Researcher: The target is an Escherichia coli fimbrial expression transcriptional regulator of the PapB/FocB family, possibly one domain of it: MDDYVSVCWVEQKIKDGFIPGEMTDTHFNLLVALTTIYSEKVILALRLYLVDGYPRKDACERYNVSPGYFSVCLNRLDRTYRTARVLADYYFQV
The starting nanobody is: EVQLVESGGGVVQPGGSLRLSCVASRISVSGKAFAWYRQTPGNQRDWLATINRRDRQTYADSVKGRFTVSRDNAKNTVYLQMNSLRPEDTALYYCRDNGYDYWGQGTLVTVSS

In silico complex, binder last:
């Protein structure tokens, strides 16, 4: 029972990549620093979503960011995160 | 099975207060992000408040200053304190673990004279 529920929730997390409100300010700043995202508005909206836990819609509306552009930038952060996790293995295993 | 059970709803007069509770089972509320939503018939769920993993609270403009979200790790419970209630606050209220796409039955709040 618990294993089935856990599998369902894991699939949901993998689909989104991030859990709103569960990233620290330091982690967010480091991820953004590894990207070429320059728009202050989208960076602020991403912080509201990832760090503060605003839903995507509310974060986008707050800073007048199109949902499409927000999604592109969020996917770029996700790709950066996944790459950084793989890169970290080379630092800790060597 | 993982459940979030909302309670504390009821009928209250305008200007009144209620405290909603969200009791979690099989997961800890500690170090996780939780949010409160509400829904009126025929509408999508509206976000109200989030308590993030570091206990920072954020609010929708419509409730800022009137509602307070909090967490009690010892009771494994997330709360929504609602003050200065208005008729437009009448809705079904839900709590949510931000890491899961799961909605319970909610707790009904009715604000009427």
């Amino acid at each position: 029972m618990d294993d089935y529920v856990s599998v369902c929730w894991v699939e949901q997390k993998i689909k989104d990549g991030f859990i709103p409100g569960e990233m620290t300010d330091t982690h967010f700043n480091l991820l953004v620093a590894l990207t070429t995202i320059y728009s202050e508005k989208v960076i602020l909206a991403l912080r509201l979503y990832l760090v503060d836990g605003y839903p995507r819609k509310d974060a986008c509306e707050r800073y007048n960011v199109s949902p499409g552009y927000f999604s592109v930038c969020l996917n770029r952060l996700d790709r950066t995160y996944r790459t950084a996790r793989v890169l970290a293995d080379y630092y800790f295993q060597v | 099975e993982v459940q979030l059970v909302e309670s504390g709803g009821g009928v209250v007069q305008p200007g009144g207060s209620l405290r909603l509770s969200c009791v979690a089972s099989r997961i800890s509320v500690s170090g996780k992000a939780f949010a409160w939503y509400r829904q009126t018939p025929g509408n999508q769920r509206d976000w109200l408040a989030t308590i993030n993993r570091r206990d920072r609270q954020t609010y929708a403009d419509s409730v800022k200053g009137r509602f307070t979200v909090s967490r009690d790790n010892a009771k494994n419970t997330v709360y929504l304190q609602m003050n200065s209630l208005r008729p437009e606050d009448t809705a079904l209220y839900y709590c949510r673990d931000n890491g899961y796409d799961y909605w319970g039955q909610g707790t009904l709040v009715t604000v009427s004279s």
How does it sit?

Modeller: The structures and binding changes described here are computed, not measured. Numbering is sequential along each chain. Binder Ala33 in CDR1, Arg53 in CDR2 and Asn98 in CDR3 hydrogen-bond to the target's backbone along the Pro20 to Glu22 loop. Binder Thr50, Asn52 and Thr58 do likewise along target Val51 to Gly53, and binder Arg56 forms salt bridges with target Asp25 and Asp52. Framework residues Tyr37 and Trp47 rest against target Pro55.

Researcher: What happens with threonine 50 to serine and aspartate 101 to leucine in the binder?

Modeller: Predicted binding is reduced, so the start remains the parent sequence. Thr50 rests on target Gly53 and bonds to its backbone, while Asp101 only grazes target Trp9. Serine keeps the hydroxyl without the methyl, which may cost packing, but the candidate cannot be placed reliably and neither mutation is isolated.

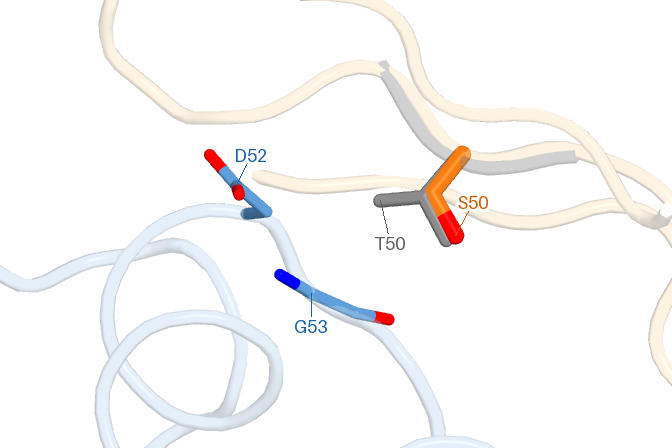
Threonine 50 to serine, overlaid on the parent pose near target Asp52 and Gly53, with the old side chain gray, the new orange and target residues blue. In every panel, a dashed line is a polar contact in that particular model; some don't hold up in repeat predictions, and the text doesn't count them.

Researcher: And arginine 53 to glycine?

Modeller: Predicted binding is improved, and this becomes the parent sequence. The backbone hydrogen bond to target Gly21 needs no side chain and survives. Arginine's contacts with target Glu22 go, as does a salt bridge from binder Asp61 to target Arg62. Lost contacts do not explain a gain, though glycine may let the loop settle more easily.

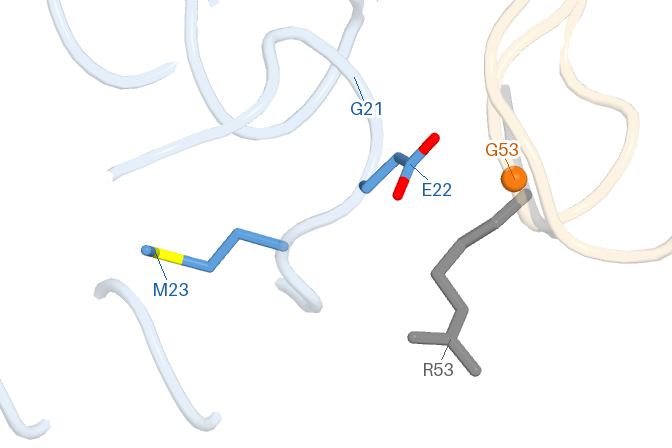
Arginine 53 to glycine beside target Gly21, Glu22 and Met23.

Researcher: What about asparagine 98 to leucine?

Modeller: That is predicted to be very damaging. Leucine's side chain cannot replace the amide's hydrogen bond to the backbone of target Pro20, and no dependable pose emerges.

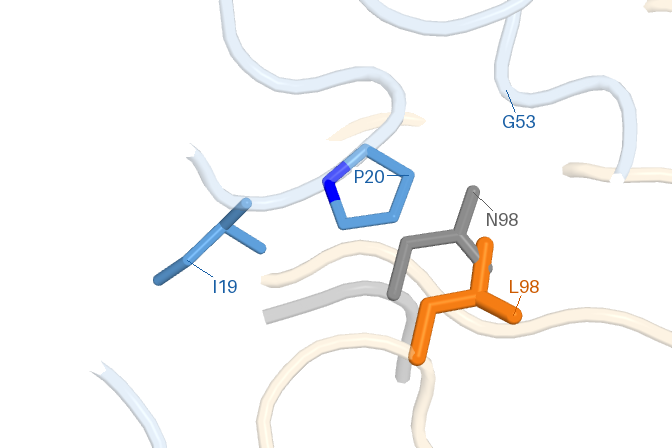
Asparagine 98 to leucine near target Ile19, Pro20 and Gly53.

Researcher: Arginine 56 to lysine, with threonine 58 to serine?

Modeller: Predicted binding is greatly improved, and both join Gly53 in the parent sequence. Lys56 keeps the salt bridge to target Asp52 and also packs against it. Ser58 gives up threonine's contact with that aspartate but stays on target Tyr54, while binder Tyr37 regains contact with target Pro55. The smaller serine may leave room for lysine, although the credit cannot be divided.

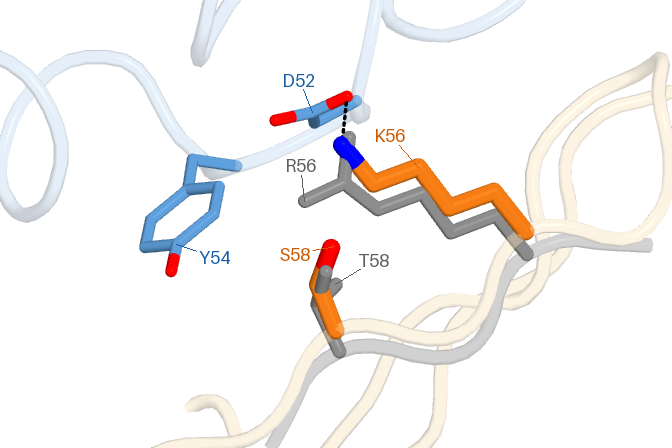
Arginine 56 to lysine and threonine 58 to serine beside target Asp52 and Tyr54.

Researcher: How does asparagine 98 to leucine fare in this background?

Modeller: It reduces predicted binding. Leucine lies against target Pro20 without the hydrogen bond, and binder Tyr37 leaves target Pro55. Nonpolar contact seems a poor substitute for that bond.

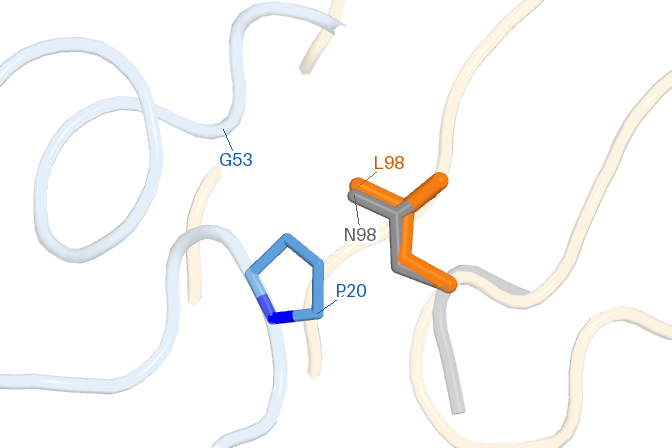
Asparagine 98 to leucine near target Pro20 and Gly53, with the parent overlaid on the new pose.

Researcher: Glycine 53 to alanine, plus arginine 96 to tyrosine?

Modeller: Predicted binding is essentially unchanged, and neither is kept. Ala53 retains the bond to target Gly21 and touches target Glu22. Tyr96 removes a positive charge near target Lys15 but finds no lasting partner. Binder Asp97 also leaves the similarly charged target Glu22, yet easing these repulsions brings no evident net gain.

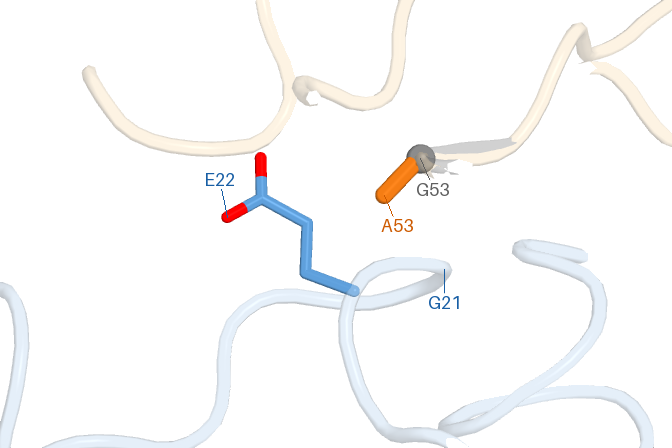
Glycine 53 to alanine near target Gly21 and Glu22, with the parent overlaid on the new pose.

Researcher: Suppose asparagine 98 to leucine comes with glycine 99 to arginine.

Modeller: The pair is predicted to be damaging. Leu98 again trades its bond to target Pro20 for packing. Where glycine only brushes the surface, Arg99 meets target Ile19 and forms a salt bridge with target Glu22. However, the binder shifts, losing the Ala33 hydrogen bond to that glutamate and the Tyr37 contact with target Pro55.

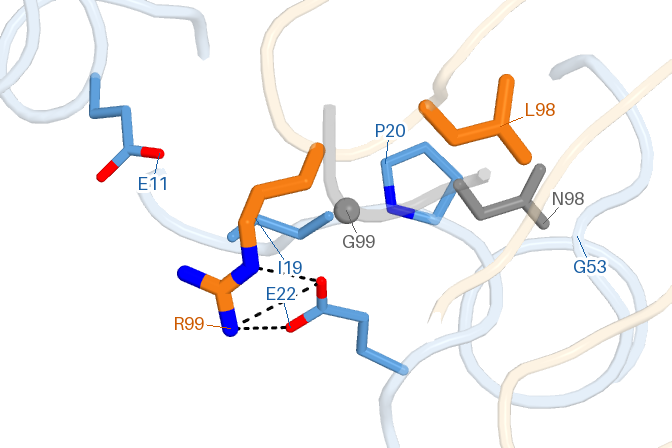
Asparagine 98 to leucine and glycine 99 to arginine near target Ile19, Pro20 and Glu22.

Researcher: And glycine 99 to arginine alone?

Modeller: Predicted binding is reduced, despite the same new contacts with target Ile19 and Glu22. Those do not explain the loss; perhaps CDR3 needs glycine's backbone freedom.

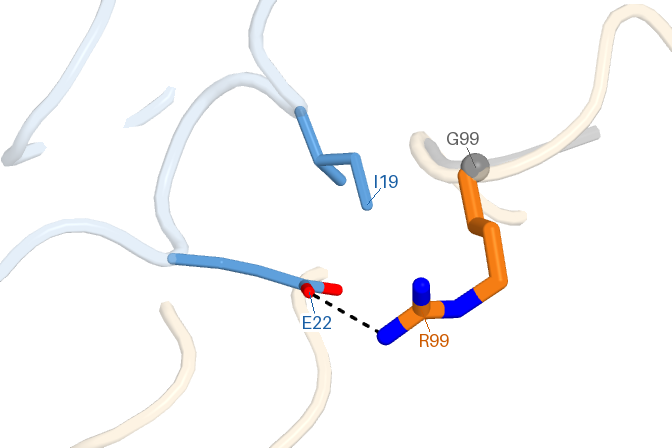
Glycine 99 to arginine beside target Ile19 and Glu22.

Researcher: What of serine 58 to arginine with tyrosine 100 to alanine?

Modeller: This candidate has sharply reduced predicted binding. Arg58 adds a salt bridge to target Asp52, but binder Lys56 stops packing there. Ala100 loses the ring's contacts with target Gln12, Lys13 and Ile14. The pose moves, restoring binder Asp61's salt bridge and separating binder Tyr37 from target Pro55. Crowding, the missing ring or both could be responsible.

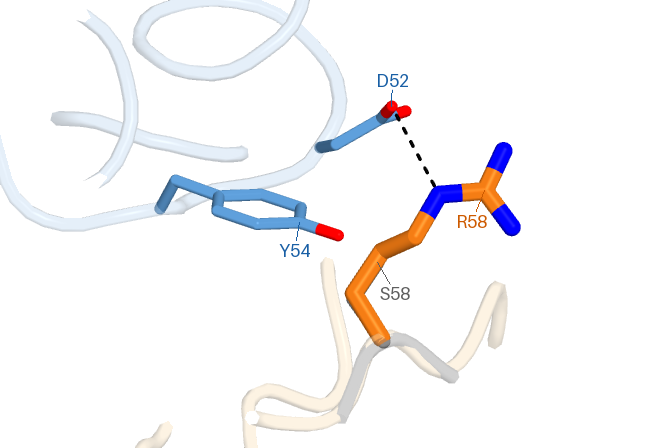
Serine 58 to arginine beside target Asp52 and Tyr54.

Researcher: Tyrosine 100 to histidine and tyrosine 102 to isoleucine?

Modeller: Together they are predicted to be damaging. The smaller, more polar histidine loses the packing along target Gln12 to Ile14, and the binder moves. Position 102 has no stable contact before or after, which points toward position 100 without proving it.

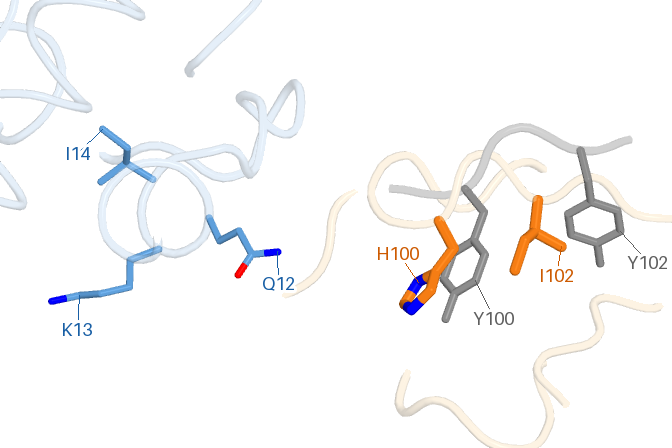
Tyrosine 100 to histidine and tyrosine 102 to isoleucine, with target Gln12, Lys13 and Ile14.

Researcher: How about alanine 33 to glycine with threonine 50 to isoleucine?

Modeller: Predicted binding is greatly reduced, with no trustworthy pose. Ala33 normally sits on target Gly21, and glycine removes its methyl. Isoleucine adds bulk and lacks a hydroxyl to bond with target Gly53. Either could disturb a close fit against the target's backbone.

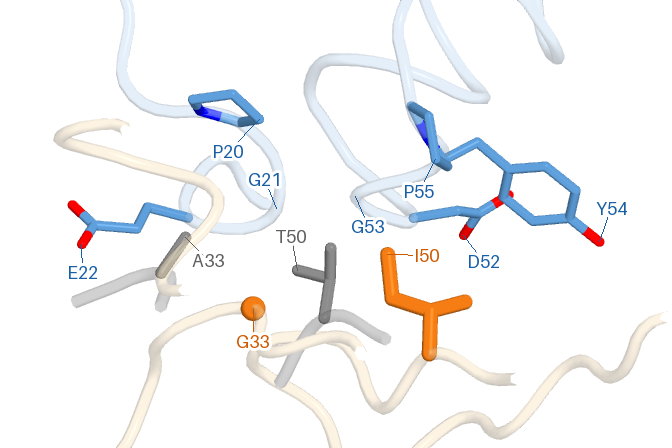
Alanine 33 to glycine and threonine 50 to isoleucine near target Gly21, Glu22 and Gly53.

Researcher: What do glycine 53 to arginine and serine 58 to threonine do?

Modeller: These reversions are predicted to be highly damaging. Arg53 regains its bond and packing at target Glu22, and Thr58 does so at target Asp52. Binder Asp61 pairs with target Arg62 again, and the pose shifts. Extra contacts need not mean a better fit, and since Lys56 remains, it seems insufficient alone to explain the earlier gains.

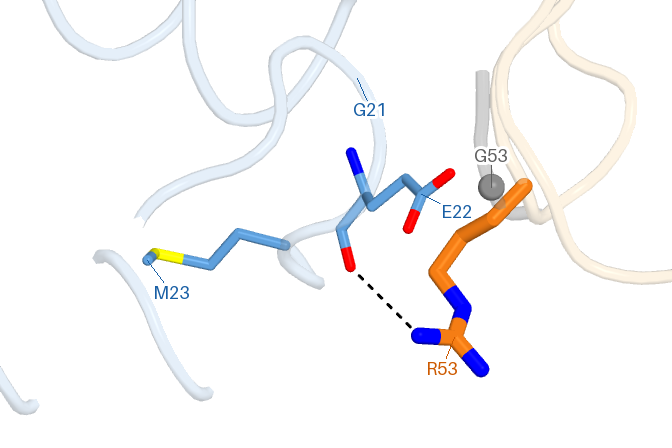
Glycine 53 to arginine beside target Gly21, Glu22 and Met23.

Researcher: Lysine 32 to isoleucine?

Modeller: Predicted binding is much reduced, and the placement becomes uncertain. Lys32 only skims target Glu22, so contacts explain little. Its charge may complement the glutamate, or branched isoleucine may disturb CDR1.

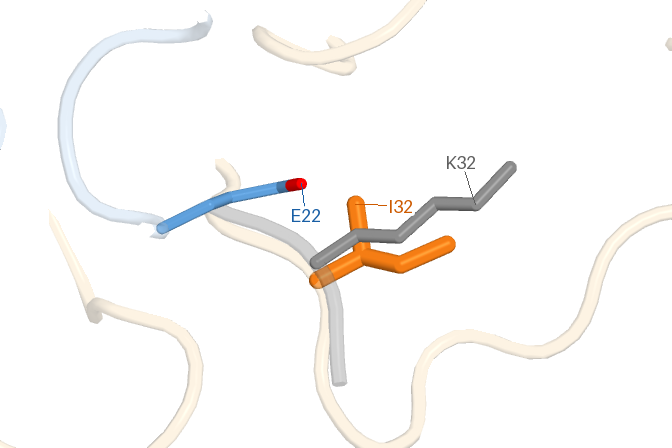
Lysine 32 to isoleucine near target Glu22.

Researcher: And glycine 99 to serine?

Modeller: It is predicted to be damaging, although serine turns a glancing contact with target Ile19 into packing. With small and large replacements both losing ground, glycine's flexibility is a plausible requirement.

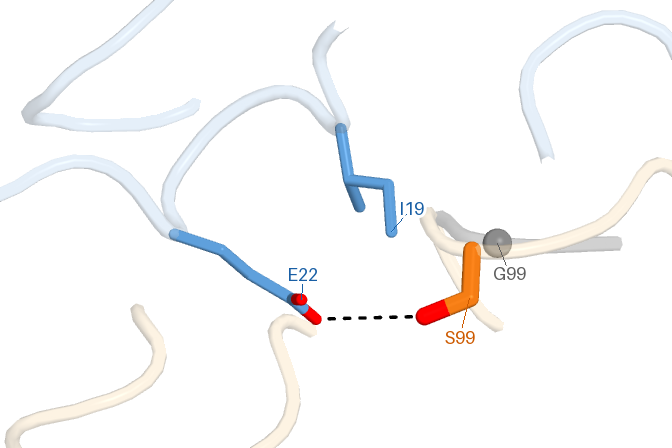
Glycine 99 to serine near target Ile19 and Glu22, with the parent overlaid on the new pose.

Researcher: What about arginine 54 to glutamine?

Modeller: The mutation is predicted to be tolerated, with no clear gain, so the parent sequence stays. Both side chains lie against target Thr24, suggesting that this contact needs no charge.

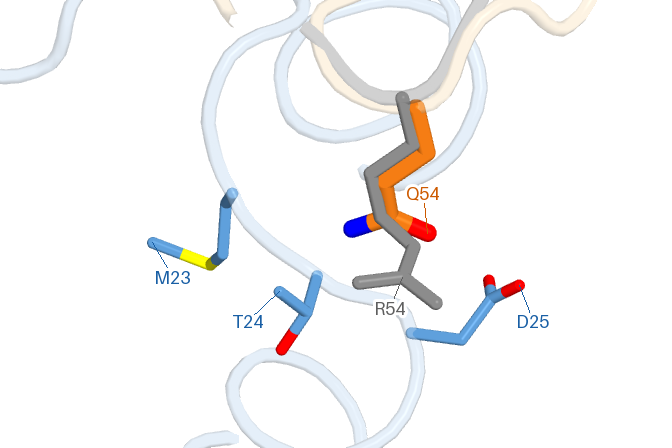
Arginine 54 to glutamine beside target Met23, Thr24 and Asp25.

Researcher: Lysine 56 to tyrosine, together with tyrosine 100 to phenylalanine?

Modeller: Predicted binding is severely reduced. Tyrosine cannot reproduce lysine's salt bridge to target Asp52, while phenylalanine keeps the ring that lay along target Gln12 to Ile14 but lacks its hydroxyl. The lost charge is a reasonable suspect, though two mutations and an unreliable pose leave that open.

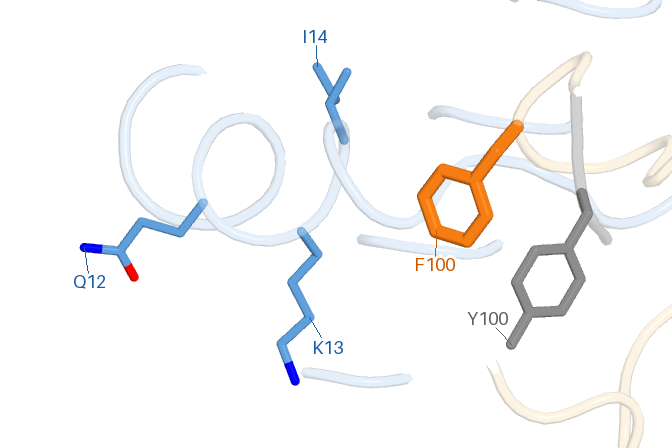
Tyrosine 100 to phenylalanine near target Gln12, Lys13 and Ile14.

Researcher: Asparagine 52 to tyrosine with glycine 99 to leucine?

Modeller: That combination is predicted to be very damaging, and no convincing pose appears. Binder Asn52 fits against target Gly21 and Asp52 and bonds to the backbone of target Val51. A ring may be too large there, and leucine may separately constrain CDR3.

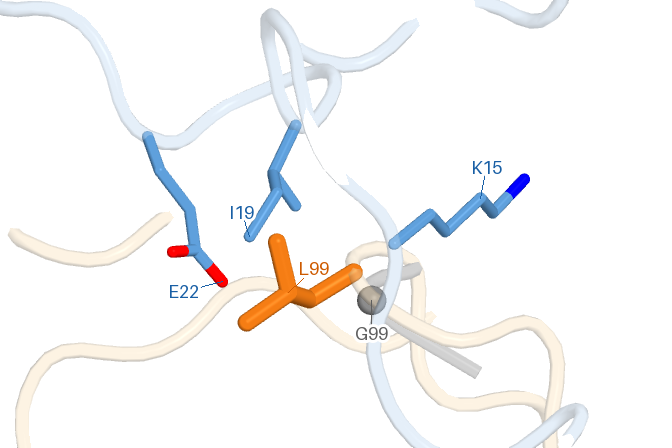
Glycine 99 to leucine, overlaid on the parent pose near target Lys15, Ile19 and Glu22.

Researcher: What if lysine 32 to isoleucine accompanies glycine 99 to arginine?

Modeller: Predicted binding is reduced. Ile32 makes no lasting contact, while Arg99 again reaches target Ile19 and Glu22. The binder shifts, losing its Ala33 hydrogen bond and Tyr37 packing. The loss is milder than with Ile32 alone, possibly because arginine restores a positive charge near target Glu22.

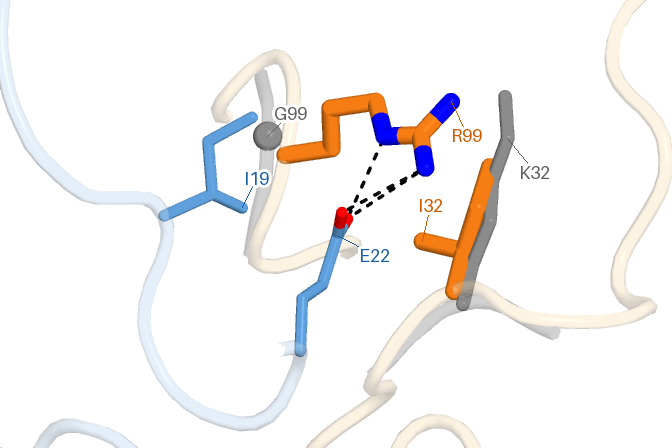
Lysine 32 to isoleucine and glycine 99 to arginine near target Ile19 and Glu22, with the parent overlaid on the new pose.

Researcher: And asparagine 52 to arginine with arginine 96 to lysine?

Modeller: Predicted binding is greatly reduced, leaving the pose unresolved. Lys96 preserves the positive charge that sat near target Lys15. The more drastic mutation puts a long, charged side chain where a compact amide bonded to target Val51, making it the likelier, though unproven, cause.

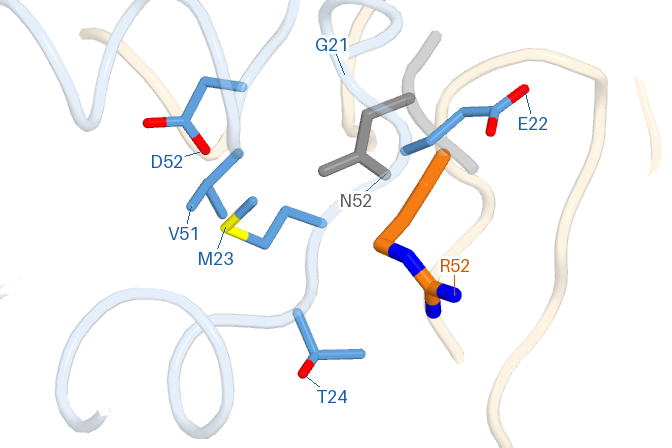
Asparagine 52 to arginine near target Gly21, Glu22, Val51 and Asp52.

Researcher: Which design is best overall?

Modeller: It carries arginine 53 to glycine, arginine 56 to lysine and threonine 58 to serine. Predicted binding is greatly improved over the start, with moderate confidence in the modelled interface. Its sequence is: EVQLVESGGGVVQPGGSLRLSCVASRISVSGKAFAWYRQTPGNQRDWLATINGRDKQSYADSVKGRFTVSRDNAKNTVYLQMNSLRPEDTALYYCRDNGYDYWGQGTLVTVSS

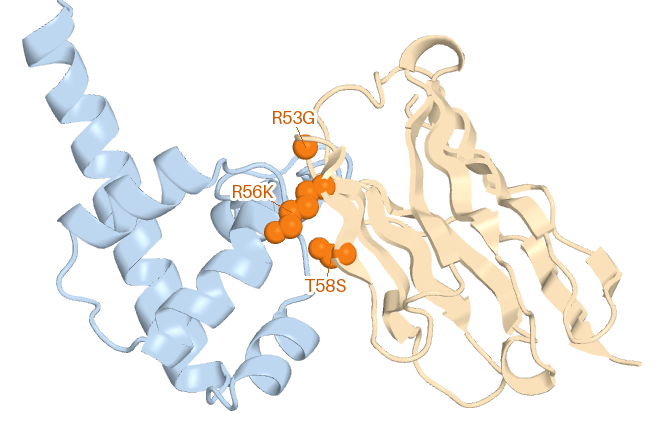
The final complex, with the target pale blue, the binder pale orange and side chains that differ from the start as orange spheres.

Researcher: So what does this target want from a binder?

Modeller: The predictions favor compact residues against its exposed backbone: binder Ala33 and Gly53 at target Gly21 and Glu22, and the polar side chains of binder Thr50, Asn52 and Asn98 at target Gly53, Val51 and Pro20 respectively. They favor a positive lysine at binder position 56 against target Asp52, with a small serine at 58. Aromatic rings supply packing, binder Tyr37 and Trp47 around target Pro55 and binder Tyr100 along target Gln12 to Ile14. Binder position 54 accepts either arginine or glutamine.

Single mutations argue for keeping binder Lys32, Asn98 and Gly99, even when a replacement adds contacts. With less certainty, paired mutations argue against bulk at binder positions 50, 52 and 58, removing the charge at 56, or shrinking Tyr100.